# Changing an antibody Fv against a DUF2783 domain-containing protein

The target, a DUF2783 domain-containing protein from Tardibacter chloracetimidivorans: MEVQMPKALTEDERHILKRLNGDVSTSDLVQMLFDLAGHLERDGQLACAKLASVAAMRLERQETSIH

The starting antibody Fv: VH: QVQLQESGPGLVKPSETLSLTCAVSGYSINDEYVNGWIRQPPGKGLEWIGSILSRGRTTYNPSLKSRVTISVDTSKNQFSLKLSSVTAADTAVYYCAGTHFLEDTFDNWGQGTLVTVSS VL: QSVLTQPPSVSAAPGQKVTISCSGSSSNIGNYGVSWYQQLPGTAPKRLIYDNKPSSSGIPDRFSGSKSGTSATLGITGLQTGDEADYYCGTKDIDGPIVFGGGTKLEIK

Structure prediction before any mutation:
Amino acid sequence: MEVQMPKALTEDERHILKRLNGDVSTSDLVQMLFDLAGHLERDGQLACAKLASVAAMRLERQETSIH
Amino acid sequence: QVQLQESGPGLVKPSETLSLTCAVSGYSINDEYVNGWIRQPPGKGLEWIGSILSRGRTTYNPSLKSRVTISVDTSKNQFSLKLSSVTAADTAVYYCAGTHFLEDTFDNWGQGTLVTVSS
Amino acid sequence: QSVLTQPPSVSAAPGQKVTISCSGSSSNIGNYGVSWYQQLPGTAPKRLIYDNKPSSSGIPDRFSGSKSGTSATLGITGLQTGDEADYYCGTKDIDGPIVFGGGTKLEIK
């Protein structure tokens, strides 16, 4: 059984991961999820794009309810 | 029973801002819904103006984007349209509409309101 | 020019059938569910068909939708005088816009 080696991260992916390792607000995370949904949609991953958008919307709504 | 109802002035002067509100009942605009505005000049076809996903994620028709703002008031379950710098070309029936996010097009429409741009 | 192309008009006699075409591209009809709207004179558009299925349980079975590639078709059978209306196709385009056809006037003669 051969183990597939992970694909190397792009410069953009490394930049995103650095931002996540910092102090990311809920509002920032919501925006990152909507950005991911846009990328997924342009890449033809329509179901995944909708899932990311639902996650973003629910996270945004949850934050509003806390305040 | 879902209902959408447009309200706002029916007459707007050139160069001023067209401002409309849509009152929504039957669902919460803060849920997984897309709400938006469509217009129809008299005797002509439908033109999508823009949409807002939930409470703040907007997409606008590129031909109108510089003049359009769509916003939400979740406490009133209403959303609104502002179209700045209007001309006679903006005379149309304006519809508000909404649909569940998983659908690609609007299934719930208001009755429409005619806005005339005239001096 | 509308993004989606429809014939300007179609006509048929009561009881007959008609089809209305809608031509688009891979960025819209090719990717997303297509809707058909009926607009009776003086009224708001009503969505009859979404993604080739009735939009709600109250839509008569004589309305049907289909699509192939970048084209979609509305079929109406058992035509009634109350079906005389403008019909629009609509769908999403990539990156979020909603696009419509120019509309087709159905005349019952």

The site was largely helical. The heavy chain met target residues F34, K50, S53, V54, M57, R58, R61 and T64, while the light chain met E41, R42 and L46. Numbering runs sequentially along each chain, without an antibody scheme.

All structures and binding effects here were computed, not measured. Each step was built on and compared with the best design so far, called the reference.

## Step 1: heavy-chain N30Y and light-chain Y32W

The backbone of heavy-chain N30 hydrogen-bonded to target R61. Light-chain Y32 hydrogen-bonded to target E41 and lay against E41 and L46. With both changes applied, binding was presumably reduced. The variant could not be placed reliably. Tryptophan lacks tyrosine's hydroxyl and may have suited E41 less well, but either change could have been responsible.

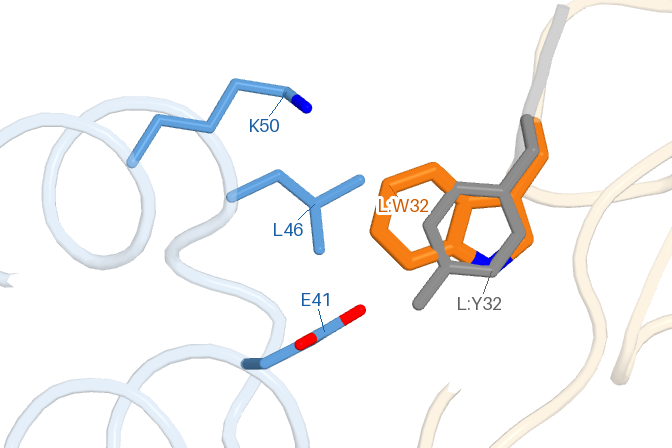
Light-chain Y32W overlaid on the reference pose near target E41, L46 and K50, with the old side chain gray, the new one orange and target residues blue. Dashes in these pictures mark polar contacts in a single prediction; the text counts only contacts that most of the models share.

## Step 2: heavy-chain L53Y and light-chain I94S

Heavy-chain L53 rested on target M57, and light-chain I94 on target E41 and R42. Predicted binding after these changes deteriorated, and no dependable pose emerged. Enlarging one nonpolar side chain while shrinking the other plausibly disturbed the fit.

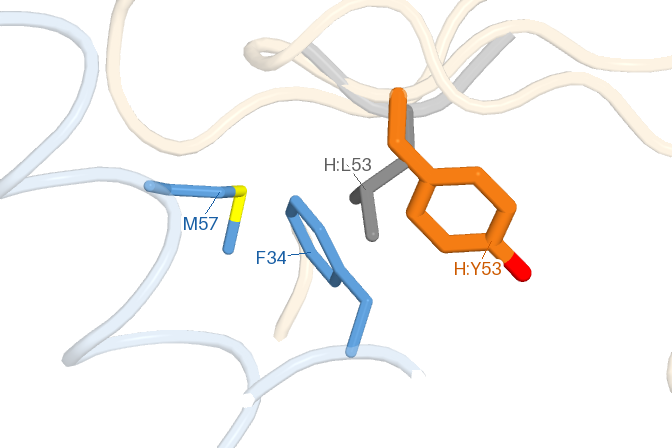
Heavy-chain L53Y overlaid on the reference pose near target F34 and M57.

## Step 3: heavy-chain L102I and light-chain Y32V

Heavy-chain L102 touched target K50 and hydrogen-bonded to it through the backbone, while light-chain Y32 engaged target E41 and L46. The pair was evaluated and predicted to hurt binding. The pose was uncertain. Valine cannot offer E41 a side-chain hydrogen bond, though isoleucine's branching near the backbone may also have mattered.

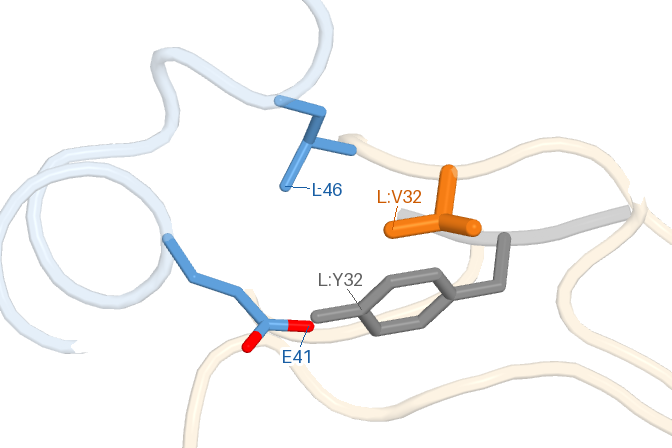
Light-chain Y32V with target E41 and L46.

## Step 4: heavy-chain D31F and light-chain N31D

Heavy-chain D31 formed a salt bridge with target R61, whereas light-chain N31 only grazed target L46. With these changes, binding was expected to weaken. No reliable complex was obtained. Phenylalanine cannot pair with arginine's charge as aspartate does, a plausible cost that could not be separated from the light-chain change.

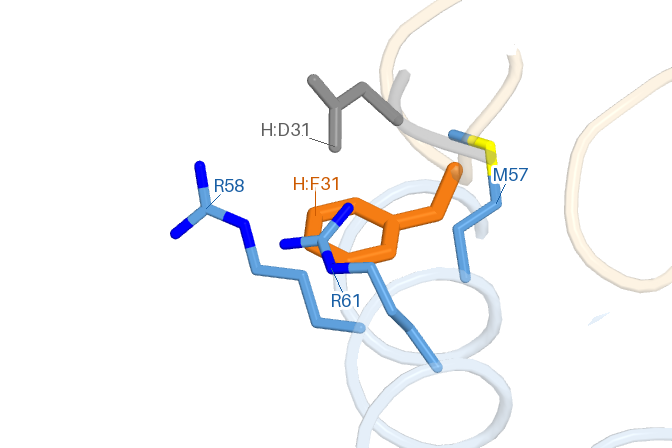
Heavy-chain D31F overlaid on the reference pose near target M57, R58 and R61.

## Step 5: heavy-chain G56S

Heavy-chain G56, in CDR-H2, had no consistent contact with the target. Modelled binding after G56S improved, and this variant became the reference. The serine hydrogen-bonded to target E60, and neighbouring heavy-chain R57 gained a salt bridge with target D35. A small hydroxyl side chain apparently reached the carboxylate without crowding the loop.

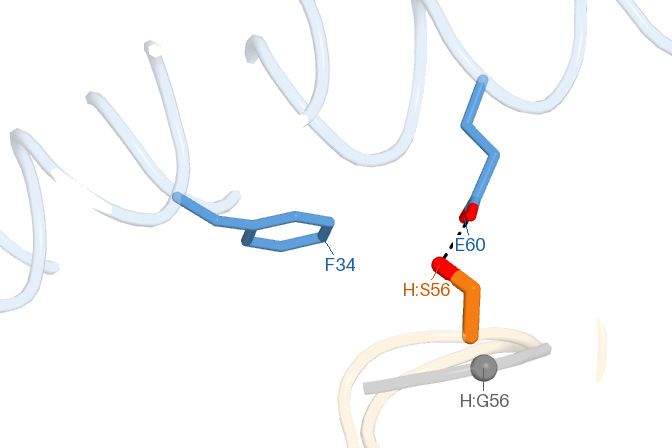
Heavy-chain G56S with target F34 and E60.

## Step 6: light-chain Y32K

Light-chain Y32 leaned on target E41 and hydrogen-bonded to it. Lysine was predicted to neither help nor hurt binding, so it was not kept. It formed a salt bridge with E41, and heavy-chain S56 gained a hydrogen bond to target Q31, but light-chain D95 lost its salt bridge with target R42. These differences may have cancelled out.

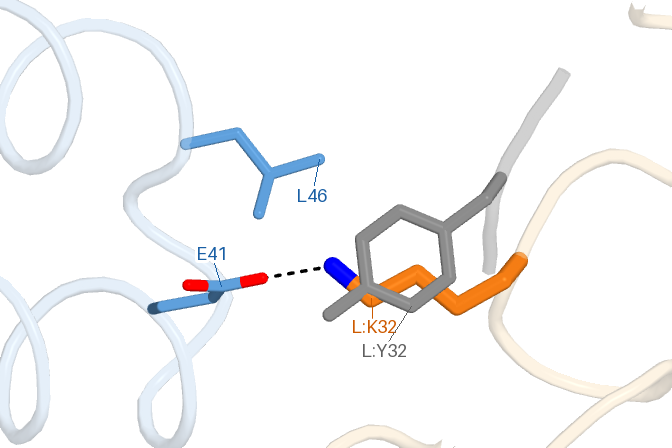
Light-chain Y32K with target E41 and L46.

## Step 7: heavy-chain S54R and D104E

Heavy-chain S54 sat against target M57, and heavy-chain D104 paired with target K50. With both changes applied, predicted binding fell, and the placement was unreliable. Arginine may have been too large beside M57, or the longer glutamate may have misaligned the salt bridge despite keeping its charge.

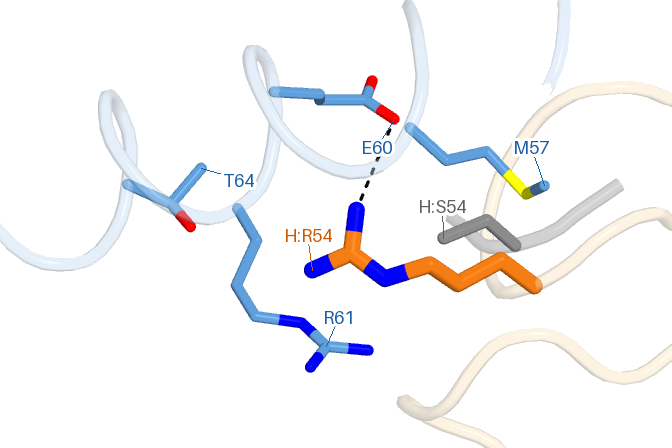
Heavy-chain S54R with target M57, E60, R61 and T64.

## Step 8: heavy-chain S56Y

Heavy-chain S56 hydrogen-bonded to target E60. Computed binding after S56Y worsened. Tyrosine kept that bond and added packing against target F34 and E60. However, heavy-chain R57 lost its salt bridge with D35, heavy-chain R55 its packing on E60, and light-chain Y32 its packing on E41. The ring probably won its contacts by displacing others.

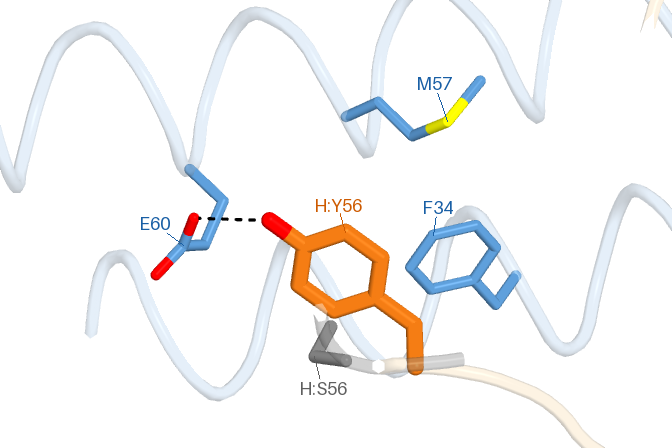
Heavy-chain S56Y with target F34, M57 and E60.

## Step 9: heavy-chain S56T and R57G

Alongside the bond from heavy-chain S56 to target E60, heavy-chain R57 lay on target F34, hydrogen-bonded to its backbone and paired with D35. The changes were predicted to hurt binding, leaving no trustworthy pose. Glycine removed the side chain behind R57's contacts, a likely cost, although threonine was not tested alone.

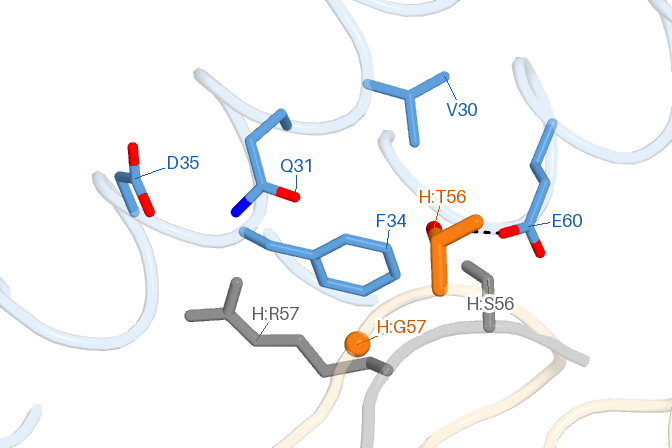
Heavy-chain S56T and R57G with target V30, Q31, F34, D35 and E60.

## Step 10: light-chain K92I

Light-chain K92, in CDR-L3, formed a salt bridge with target E41. With K92I applied, binding was presumably much reduced. The complex could not be modelled with confidence. This single change suggested that E41 needed a charged partner here, which a nonpolar side chain could not supply.

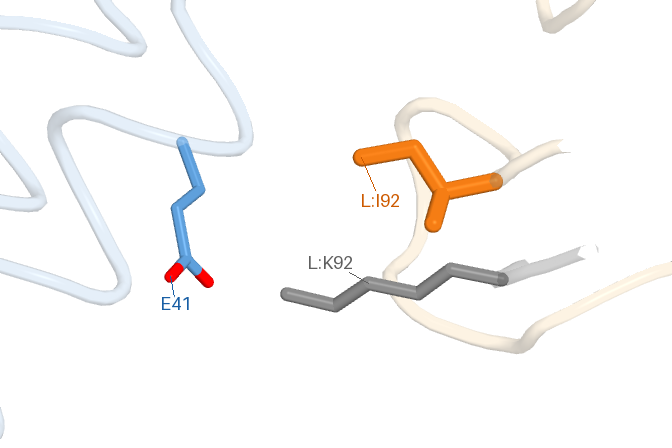
Light-chain K92I with target E41.

## Step 11: heavy-chain S56W

The reference still had heavy-chain S56 bonded to target E60. Predicted binding after S56W declined, with no settled pose. As with tyrosine, a bulky ring seemed to fit poorly where serine had been accommodated.

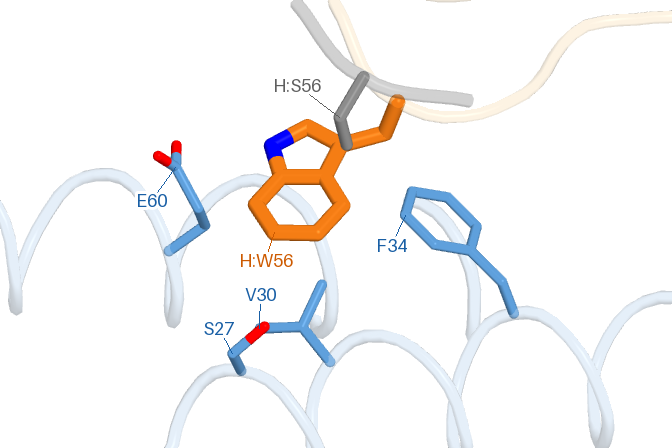
Heavy-chain S56W with target S27, V30, F34 and E60.

## Step 12: heavy-chain F101L

Heavy-chain F101, in CDR-H3, covered target K50, V54 and M57. Leucine made no clear difference to computed binding, and the reference stayed. It packed against S53, V54 and M57, with a backbone hydrogen bond to K50, while heavy-chain S56 and R57 gained hydrogen bonds to target Q31. This patch apparently accepted a nonpolar side chain without an aromatic ring.

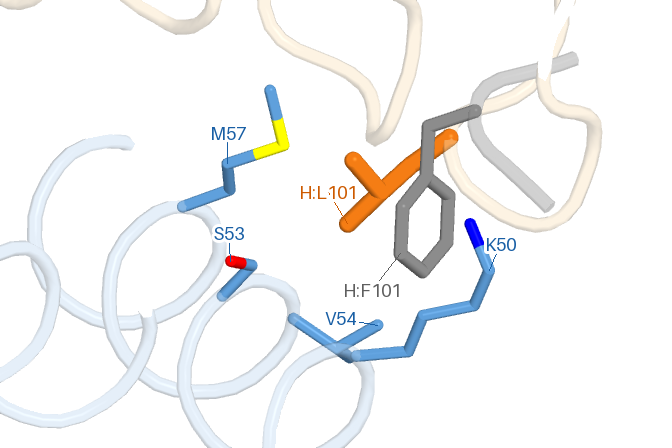
Heavy-chain F101L with target K50, S53, V54 and M57.

## Step 13: heavy-chain S54V and S56R

Heavy-chain S54 touched target M57, and heavy-chain S56 bonded to target E60. With both replaced, expected binding dropped sharply, and the pose was unresolved. Although arginine could in principle pair with E60, both changes added bulk to CDR-H2 and may have crowded it.

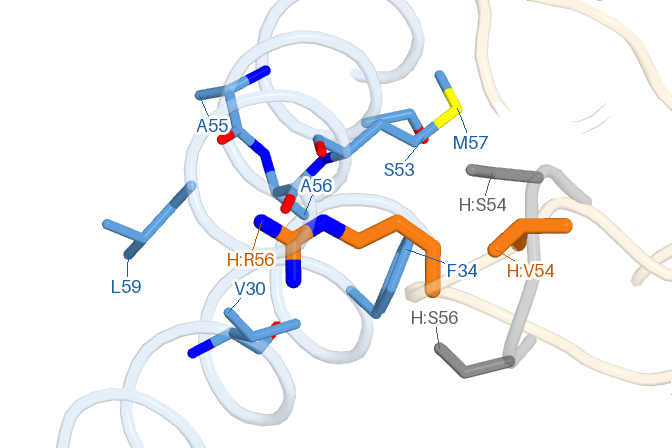
Heavy-chain S54V and S56R overlaid on the reference pose near target residues including F34, S53 and M57.

## Step 14: heavy-chain F101I and L102M

Heavy-chain F101 lay over target K50, V54 and M57, while heavy-chain L102 touched K50 and made a backbone hydrogen bond to it. Modelled binding after these changes improved, and both entered the reference.

Heavy-chain I101 took over the backbone bond to K50 and packed on S53 and M57, while M102 rested on K50. Heavy-chain E32 gained contact with target V54. Heavy-chain S56 and R57 bonded to target Q31, though R57 lost its bond to the F34 backbone. The Q31 bonds had also appeared with F101L, without benefit, so the gain may have reflected a closer CDR-H3 fit. Neither change could be credited alone.

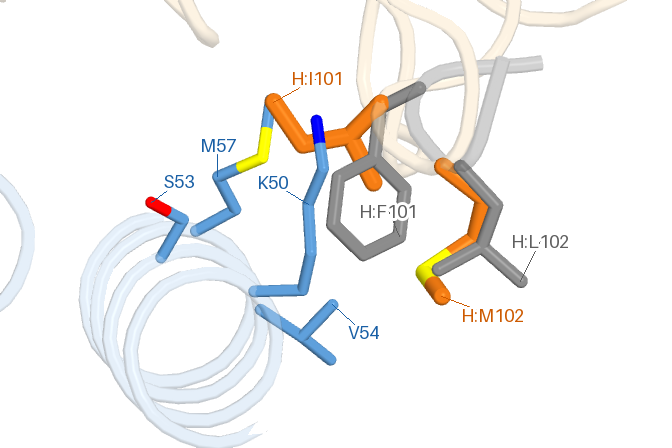
Heavy-chain F101I and L102M with target K50, S53, V54 and M57.

## Step 15: heavy-chain N35H and S54G

Heavy-chain N35 had no lasting target contact, while heavy-chain S54 now touched target M57 and hydrogen-bonded to E60. The pair was predicted to help binding and became the reference. H35 also stayed clear of the target and G54 only brushed M57 and E60, but heavy-chain R55 gained a backbone hydrogen bond to E60. Glycine may have let the loop settle closer, although an indirect effect of histidine remained possible.

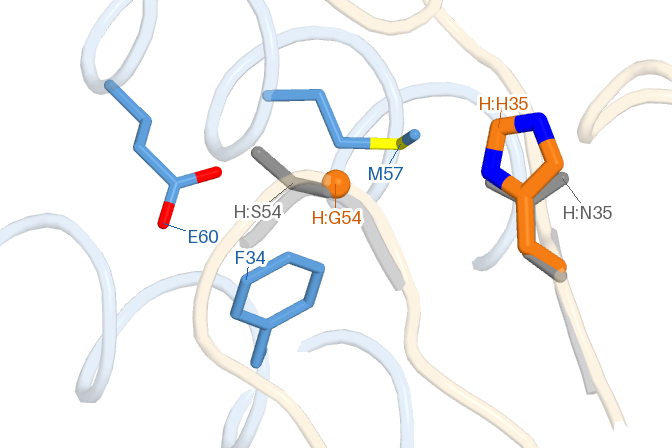
Heavy-chain S54G and N35H with target F34, M57 and E60.

## The resulting design

The best design overall carried heavy-chain N35H, S54G, G56S, F101I and L102M, with the light chain unchanged. Its predicted binding was far better than that of the starting Fv, and its modelled interface was moderately confident.

Its sequence: VH: QVQLQESGPGLVKPSETLSLTCAVSGYSINDEYVHGWIRQPPGKGLEWIGSILGRSRTTYNPSLKSRVTISVDTSKNQFSLKLSSVTAADTAVYYCAGTHIMEDTFDNWGQGTLVTVSS VL: QSVLTQPPSVSAAPGQKVTISCSGSSSNIGNYGVSWYQQLPGTAPKRLIYDNKPSSSGIPDRFSGSKSGTSATLGITGLQTGDEADYYCGTKDIDGPIVFGGGTKLEIK

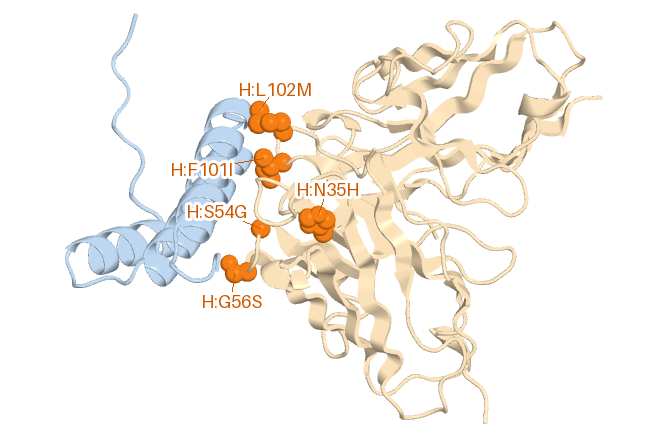
The final complex, with the target pale blue, the binder pale orange and side chains differing from the start as orange spheres.

## What this target wants from a binder

The predictions favored complementary charges across the site. Light-chain K92 opposite target E41 had the clearest support. The best design also paired light-chain D95 with R42, heavy-chain R57 with D35, heavy-chain D104 with K50, and heavy-chain D31 and E32 with the R58 and R61 patch, though these were not tested individually. Light-chain position 32 accepted tyrosine or lysine, both able to donate a hydrogen bond to E41.

Nonpolar side chains were favored over target K50, S53 and M57, with heavy-chain I101 and M102 the best combination tried. Heavy-chain L53 and light-chain I94 supplied further packing, on target F34 and R42 respectively. Near target E60, the predictions favored small residues: serine at heavy-chain 56 and, in combination with H35, glycine at 54.

They argued against aromatic rings at heavy-chain 56 and a nonpolar replacement for light-chain K92. Less directly, since the changes came in pairs, they also argued against enlarging heavy-chain 54 or removing the charge of heavy-chain D31 or R57.